# Fitting a nanobody to a helix and a strand edge

The site on the bacterial UPF0102 protein A2133_11695 poses a mixed chemical problem. A helix displays charged arginines beside greasy leucine and tryptophan side chains, while a nearby strand offers polar backbone groups. A binder has to meet all of these with one surface.

Target sequence: MNPPVDRTARGRTGEQIAASFLSERGYRVLARNQRTPLGELDLVCRESAQVVIVEVKARCNEAYGTALEAIGPRKAGRLRAAALWWLADQGLLPCAIRFDAVVVDLDGYGLPRSLHHVRDVL

Starting nanobody: EVQLVESGGGLVQPGRSLTLSCAASGSISDDIPYGWYRQAPGKQRELVAAIYDDDTGYADSVKGRFTISRDNAKNSIYLQMNSLRPEDTALYYCARLEVTGIAIVYWGQGTQVTVSS

Folding the sequences together gives this model.
């Protein structure tokens, strides 16, 4: 039996896959894995004139869940605050902002089986 | 336009304490993020403390020494700075962030903190 992919490695692999997917669809990836005092941002992108904060959820196959159930009111508030502070630090405010989620289903070798992009989740 | 006015800066010796205050011209709210930034000469502005609802966050360089708080009744945000070090010398700014269609930041004019023997 192969050991499951490490959670940190799975998360980084999922973020790389999500970033490539979004780039192919006209998003510009501005930053990855950004830390702020109020939380971390997985991907910061731009779609046209809008900044899009993308939460990435990587899952092993067969155990497919929804990324939206993981974003409760408290986490949503922290995500907004973290994004606003990061954008202020970058000199990007004022701007239009949106929050998306990407769920990446990985097999046991870390390869993508499916990807689901949900727009405007907050 | 919301106006933010910082006060409480000054010259202090290393190891001492200061409390910075930020008075807002309008009502302050738990669901609006507030923070303290600082900028030393020749350096980039950095966020040192932030508050949103009951959550607080701090830059690693100030954790355990600085405490941010909010008093809605006094329309004020505070930064308690303990165990001050020369590297804390900077112009300190209060900031308020809003999202109503467009994300935007409001800055104060800043208050100078100088830590020197």
């Amino acid at each position: 039996m192969n050991p499951p992919v490490d959670r940190t490695a799975r998360g980084r692999t999922g973020e790389q896959i999500a970033a490539s997917f979004l780039s192919e669809r006209g998003y510009r990836v501005l930053a990855r894995n950004q830390r702020t005092p109020l939380g971390e941002l997985d991907l910061v992108c731009r779609e046209s004139a809008q900044v899009v904060i993308v939460e990435v959820k990587a899952r092993c196959n067969e155990a497919y869940g929804t990324a939206l159930e993981a974003i409760g009111p408290r986490k949503a508030g922290r995500l907004r605050a973290a994004a606003l502070w990061w954008l202020a630090d970058q000199g990007l405010l004022p701007c239009a902002i949106r929050f998306d989620a990407v769920v990446v289903d990985l097999d046991g070798y870390g390869l993508p089986r499916s990807l689901h992009h949900v727009r405007d989740v907050l | 336009e919301v106006q933010l006015v910082e006060s409480g800066g000054g010259l202090v010796q290393p190891g001492r304490s200061l409390t910075l205050s930020c008075a807002a011209s309008g009502s302050i709210s738990d669901d609006i993020p507030y923070g303290w930034y600082r900028q030393a000469p020749g350096k980039q502005r950095e966020l040192v403390a932030a508050i949103y609802d009951d959550d607080t966050g701090y830059a690693d360089s100030v954790k355990g020494r600085f405490t941010i708080s909010r008093d809605n009744a006094k329309n004020s945000i505070y930064l308690q700075m303990n165990s001050l070090r020369p590297e804390d010398t900077a112009l300190y700014y209060c900031a308020r962030l809003e999202v109503t269609g467009i994300a935007i930041v409001y800055w104060g004019q800043g208050t100078q903190v100088t830590v020197s023997s």

All structures and effects on binding here come from computation, and none was measured. Numbering runs sequentially along each chain and follows no antibody scheme. Each trial changes the baseline, the best nanobody so far, in its binding loops, CDR1, CDR2 and CDR3.

## CDR3 between helix and strand

Q: Nanobody Ala103 makes a backbone hydrogen bond with target Cys95. What does A103M do?

A: Predicted binding stays about the same, so the baseline stands. Methionine keeps the bond and reaches target Ala83, Leu84, Leu87, Leu93 and Ile97. Nanobody Ile102 and Val105 each lose a contact, however, which may cancel the gain.

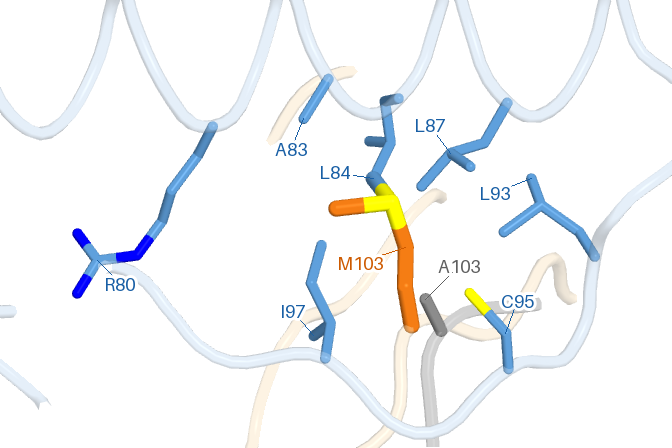
A103M near target Leu84, Leu87, Leu93 and Cys95, with the old side chain gray, the new one orange and target residues blue. Throughout, dashed lines are the polar contacts of just the one model drawn; the discussion ignores those that don't recur across predictions.

Q: Nanobody Glu98 has no steady partner, and Val99 rests on target Leu84. How does E98V+V99A fare?

A: The pair is predicted to strengthen binding greatly and becomes the baseline. Ala99 nestles against target Arg80, Leu84, Ile97 and Phe99, and its backbone hydrogen-bonds to Arg80. Nanobody Gly101 gains a backbone bond with target Ile97, while Val98 only grazes target Leu84. The smaller alanine may let the loop settle closer, but neither change can be credited alone.

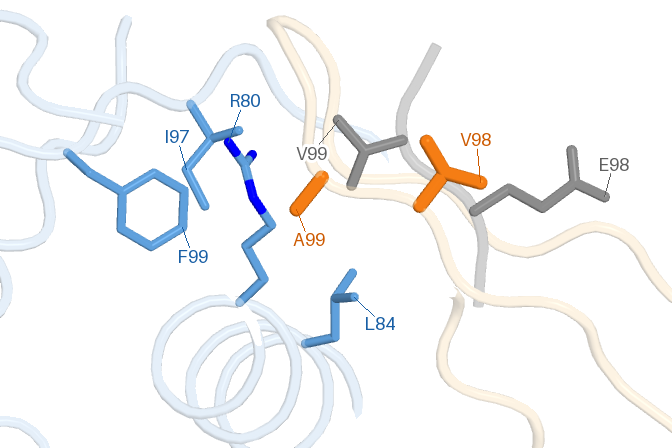
E98V+V99A with target Arg80, Leu84, Ile97 and Phe99.

## The CDR2 flank and the CDR3 loop

Q: What happens with A59W, where the nanobody's alanine just brushes target Trp85?

A: It is predicted to weaken binding sharply. The tryptophan finds no stable contact, and nanobody Ala99 loses its bond to target Arg80 and its packing against Ile97 and Phe99. The bulk may disturb how the whole nanobody sits.

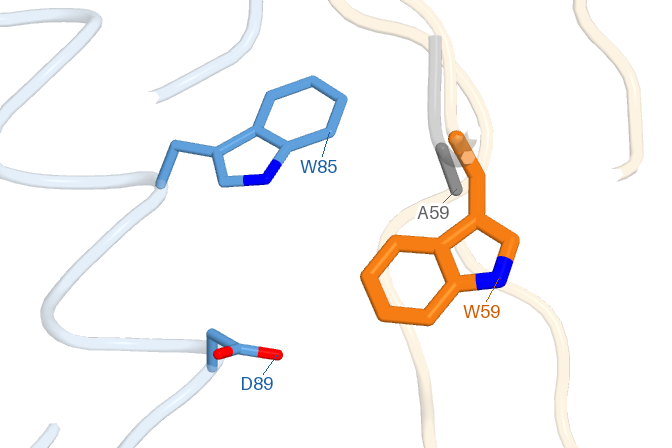
A59W beside target Trp85 and Asp89.

Q: Nanobody Ala103 now lies against target Ile97 as well as bonding to Cys95. What about A103P?

A: Proline is predicted to weaken binding greatly. It still touches target Ile97, but the Cys95 bond disappears and nanobody Ala99 loses much of its packing. Proline has no backbone NH to donate, which probably breaks the pairing with the target strand.

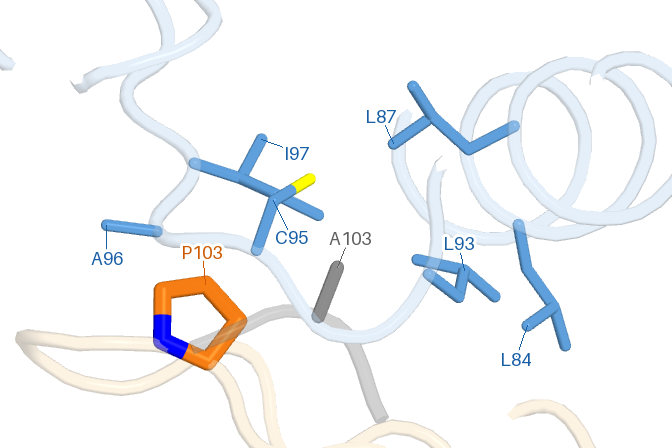
A103P with target Leu93, Cys95, Ala96 and Ile97.

Q: Nanobody Thr100 makes only glancing contact with target Arg80. What follows from T100Q?

A: This change is predicted to strengthen binding and joins the baseline. Glutamine touches Arg80 just as lightly, so the contacts do not explain the gain.

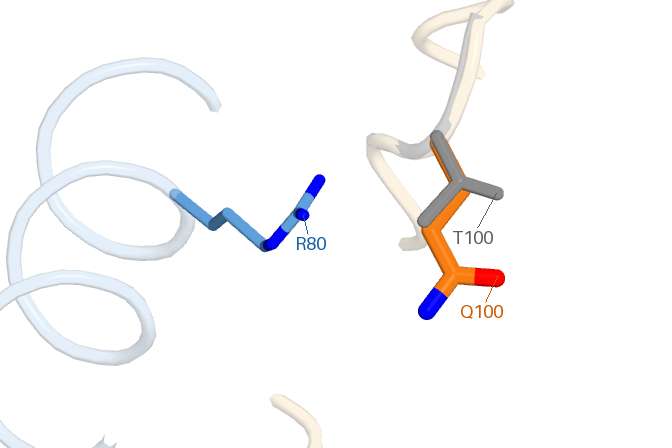
T100Q next to target Arg80.

Q: Nanobody Thr56 skims target Pro37 and Leu38. How does T56W compare?

A: It is predicted to weaken binding, and threonine stays. The large ring makes no closer contact with either residue. A salt bridge appears between nanobody Asp53 and target Arg74, leaving the setback without a clear cause.

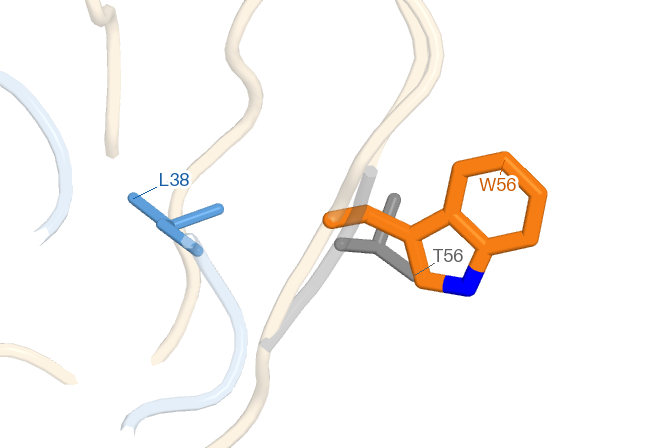
T56W near target Leu38.

Q: Nanobody Gln100 sits at the fringe of target Arg80. What does Q100L bring?

A: Leucine is predicted to weaken binding. It too only grazes Arg80, and although nanobody Tyr37 gains contact with target Ala88, nanobody Ala99 loses target Ile97. A greasy side chain may be less suitable than glutamine beside a charged group.

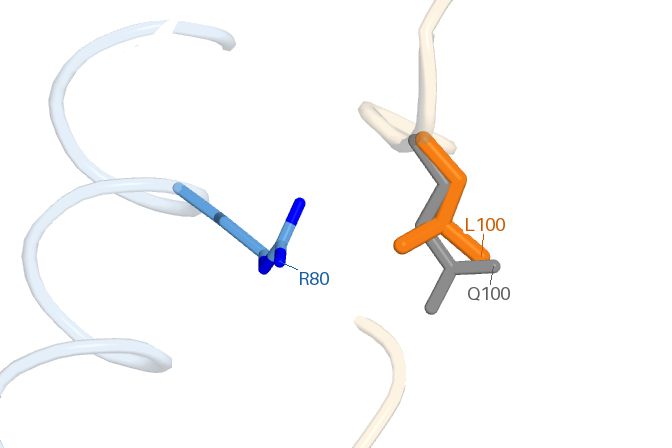
Q100L alongside target Arg80.

## CDR2 against the helix

Q: Nanobody Tyr52 lies against target Leu38, Gly77, Arg78 and Ala81, and hydrogen-bonds to the Gly77 backbone. What is the effect of Y52S?

A: The swap is predicted to weaken binding. Serine keeps the hydrogen bond but gives up the packing, and new salt bridges from nanobody Asp53 and Asp55 to target Arg74 do not make up for it. Glycine and alanine leave a shallow patch on a helix, which a flat ring probably covers well.

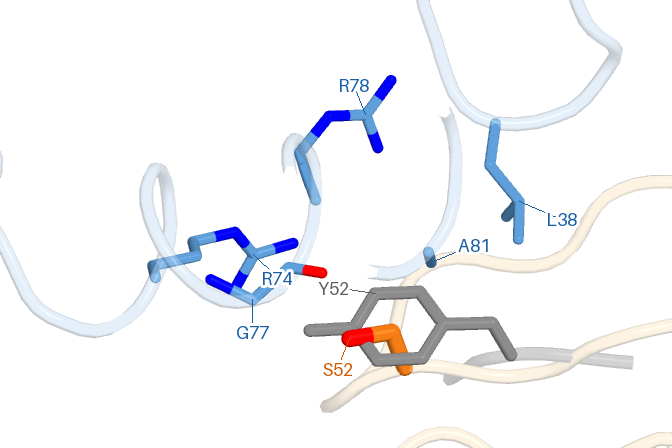
Y52S facing target Leu38, Arg74, Gly77, Arg78 and Ala81.

Q: Y52E+Y58F replaces that same tyrosine along with nanobody Tyr58, which lightly touches target Pro37 and Trp85. What results?

A: Together they are predicted to weaken binding severely. Glu52 touches target Gly77 and Ala81 but loses Leu38, Arg78 and the hydrogen bond, while Phe58 keeps its faint contacts. Losing the ring at 52 is a plausible cause, though the two changes are not separated.

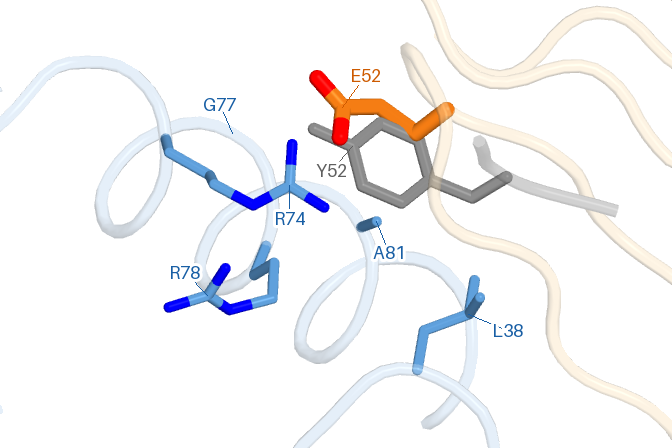
Y52E with target Leu38, Arg74, Gly77, Arg78 and Ala81.

## CDR3 around target Arg80

Q: Nanobody Ala99 sits among target Arg80, Leu84, Ile97 and Phe99, with a backbone bond to Arg80. How does A99W turn out?

A: Tryptophan is predicted to weaken binding by a wide margin. It retains contact with Arg80, Ile97 and Phe99, but loses Leu84 and the hydrogen bond. The space seems sized for a small residue, and a large ring may prop the backbone away.

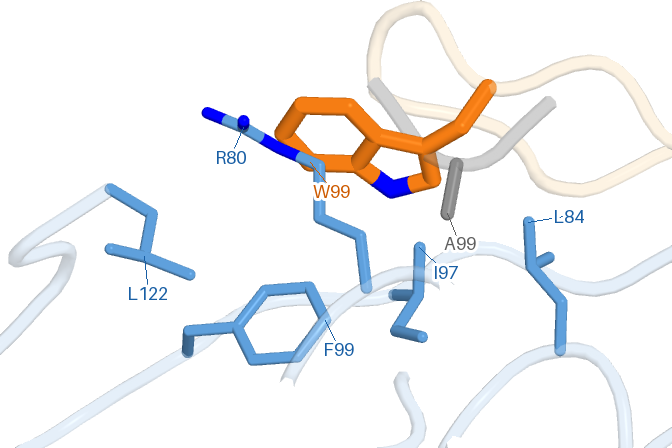
A99W among target Arg80, Leu84, Ile97, Phe99 and Leu122.

Q: Next door, nanobody Gln100 scarcely meets target Arg80. What about Q100W?

A: This is predicted to weaken binding. The ring does press against Arg80, but nanobody Tyr52 loses target Leu38. With leucine and tryptophan both trailing glutamine, and threonine too, a long polar side chain may suit this position.

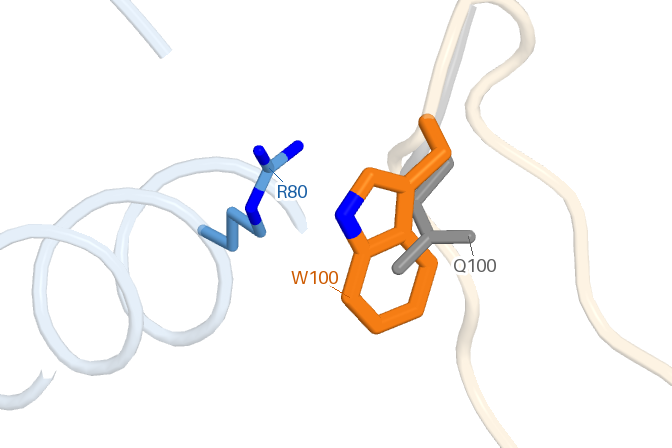
Q100W beside target Arg80.

## The target's loops and strand edge

Q: Nanobody Gly57 lies just within reach of target Pro37, Leu38 and Trp85. What does G57Y do?

A: It is predicted to weaken binding greatly. Tyrosine settles on target Pro37, while nanobody Leu47 loses target Ala88. Glycine may allow a close approach or a backbone shape that tyrosine cannot, though the contacts alone do not account for so large a drop.

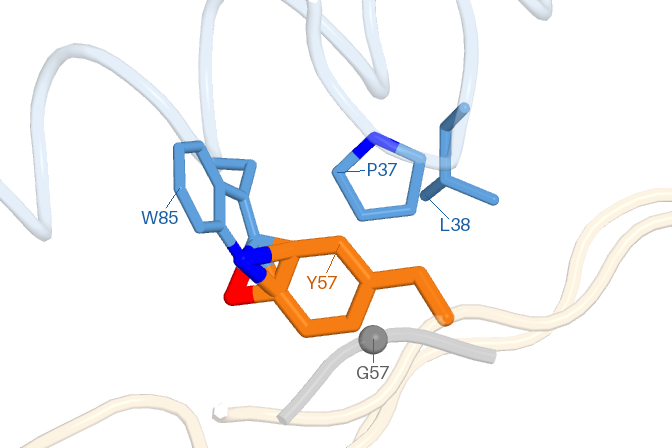
G57Y with target Pro37, Leu38 and Trp85.

Q: Nanobody Ile104 leans on target Pro94. How does I104L fare?

A: The isomer is predicted to weaken binding. Leucine only brushes target Leu84, Leu93 and Pro94, and nanobody Pro33 loses target Leu84. Since size and greasiness hardly differ, the position of the side chain's branch probably matters.

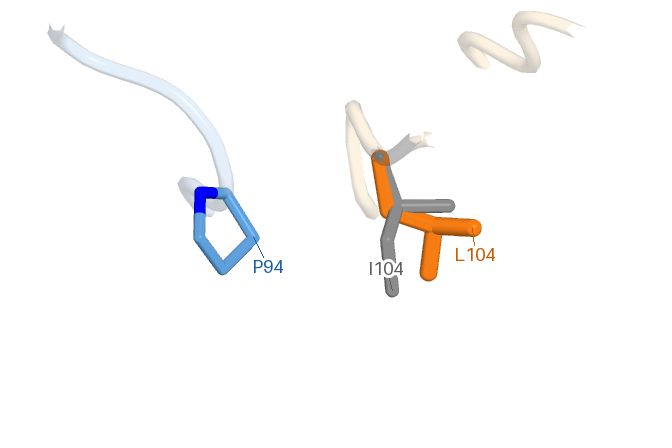
I104L next to target Pro94.

Q: Nanobody Ala103 still bonds to target Cys95 and touches Ile97. What comes of A103D?

A: Aspartate is predicted to weaken binding drastically. No reliable arrangement of the complex emerges, so its contacts cannot be read. A likely reason is the cost of burying a charge in greasy surroundings that accept both alanine and methionine.

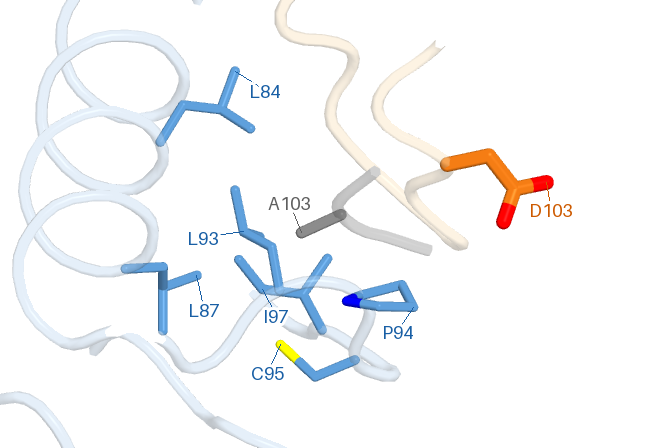
A103D laid onto the baseline's pose, near target Leu84, Leu87, Leu93, Cys95 and Ile97.

## CDR1 and CDR2 around target Leu38 and Ala81

Q: Nanobody Pro33 rests against target Ala81 and Leu84. What is the effect of P33D?

A: The change is predicted to weaken binding steeply. Aspartate meets target Ala81 and Trp85, and nearby contacts reshuffle, with nanobody Tyr52 losing target Leu38 and Arg78. The carboxylate probably sheds water here without finding a charged partner in return.

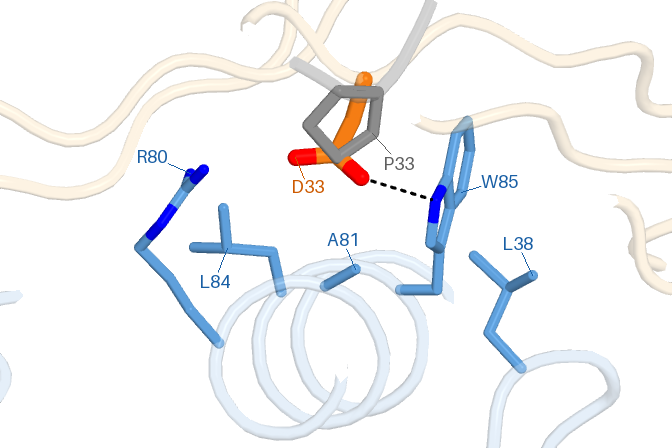
P33D with target Leu38, Arg80, Ala81, Leu84 and Trp85.

Q: Nanobody Ala50 touches target Trp85. How does A50L compare?

A: It is predicted to leave binding essentially unchanged, and alanine stays. Leucine adds target Leu38 and Ala81, but nanobody Tyr52 loses its own contact with Leu38. The larger side chain may mostly take over surface that was already covered.

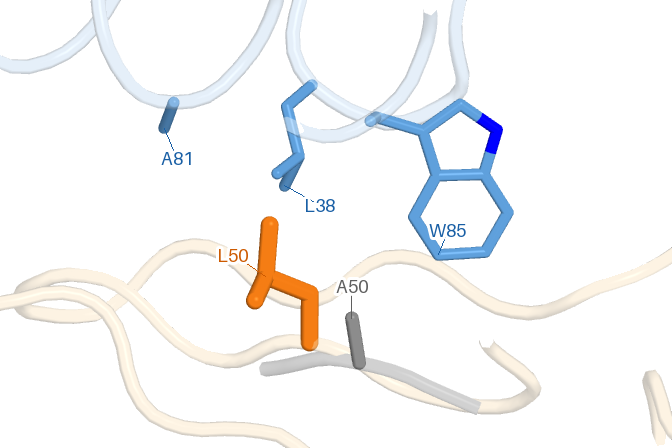
A50L among target Leu38, Ala81 and Trp85.

Q: Back at nanobody Pro33, against target Ala81 and Leu84, what does P33L do?

A: Leucine is predicted to strengthen binding and enters the baseline. It keeps both contacts and extends to target Leu38, which nanobody Tyr52 releases. A longer nonpolar side chain appears to bridge this greasy patch, consistent with the poor showing of aspartate.

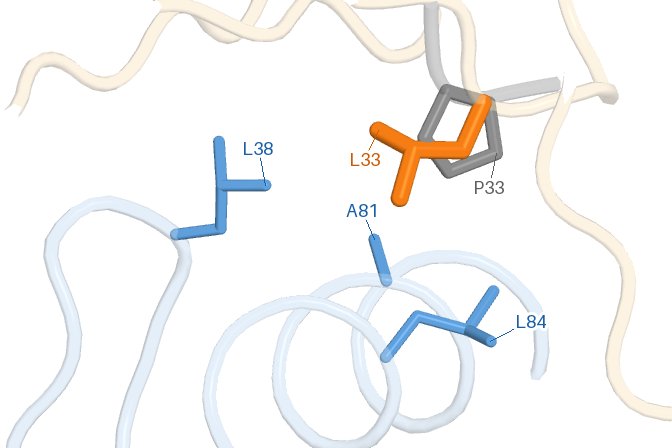
P33L with target Leu38, Ala81 and Leu84.

Q: With Leu33 in place, nanobody Ala50 still contacts target Trp85. What happens with A50Y?

A: Tyrosine is predicted to weaken binding greatly. It reaches target Leu38, Arg78 and Ala81 instead of Trp85, and the nanobody shifts. Its Leu33 loses target Leu38 and Leu84, and its Leu47 loses target Trp85. The ring probably needs more room than the site has.

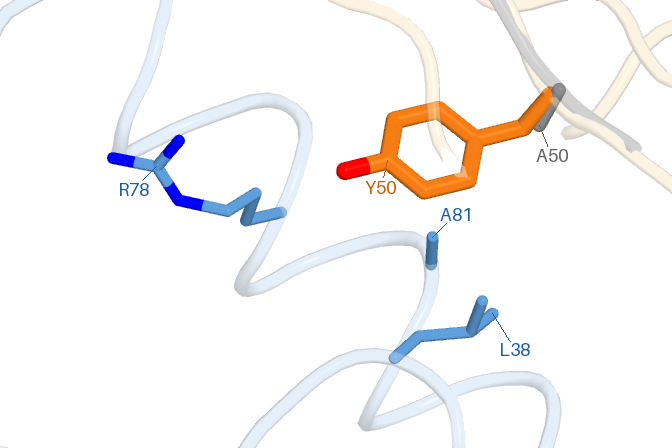
A50Y near target Leu38, Arg78 and Ala81, with the old nanobody laid onto the new pose.

## What this target wants

The best design carries P33L+E98V+V99A+T100Q, which together are predicted to strengthen binding greatly over the start, with a confidently modelled interface.

Final nanobody: EVQLVESGGGLVQPGRSLTLSCAASGSISDDILYGWYRQAPGKQRELVAAIYDDDTGYADSVKGRFTISRDNAKNSIYLQMNSLRPEDTALYYCARLVAQGIAIVYWGQGTQVTVSS

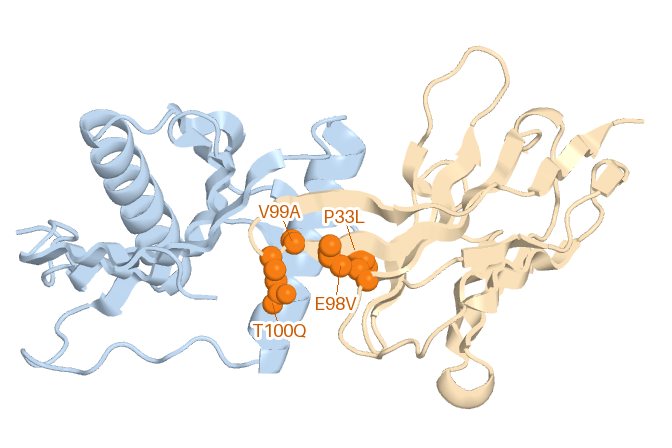
The final complex, with the target pale blue, the nanobody pale orange and the side chains that differ from the start as orange spheres.

Along the target helix, the predictions favor nonpolar cover of the right size. Nanobody Leu33 spans target Leu38, Ala81 and Leu84, while nanobody Leu47 and Ala50 meet target Trp85. Position 50 also tolerates leucine, at least alongside Pro33. Position 52 does best with tyrosine over target Gly77 and Ala81, and nanobody Asp53 pairs with target Arg74.

In CDR3, they favor a small residue at 99, introduced together with valine at 98, and polar glutamine at 100. The backbones of nanobody Gly101 and Ala103 pair with target Ile97 and Cys95, and isoleucine at 104 fits against target Pro94.

The predictions argue against negative charge at nanobody positions 33 and 103, proline at 103, and large aromatic rings at 50, 56, 57, 59, 99 and 100. In these models, extra contact from one side chain often comes at the expense of its neighbours, so fit counts for more than bulk.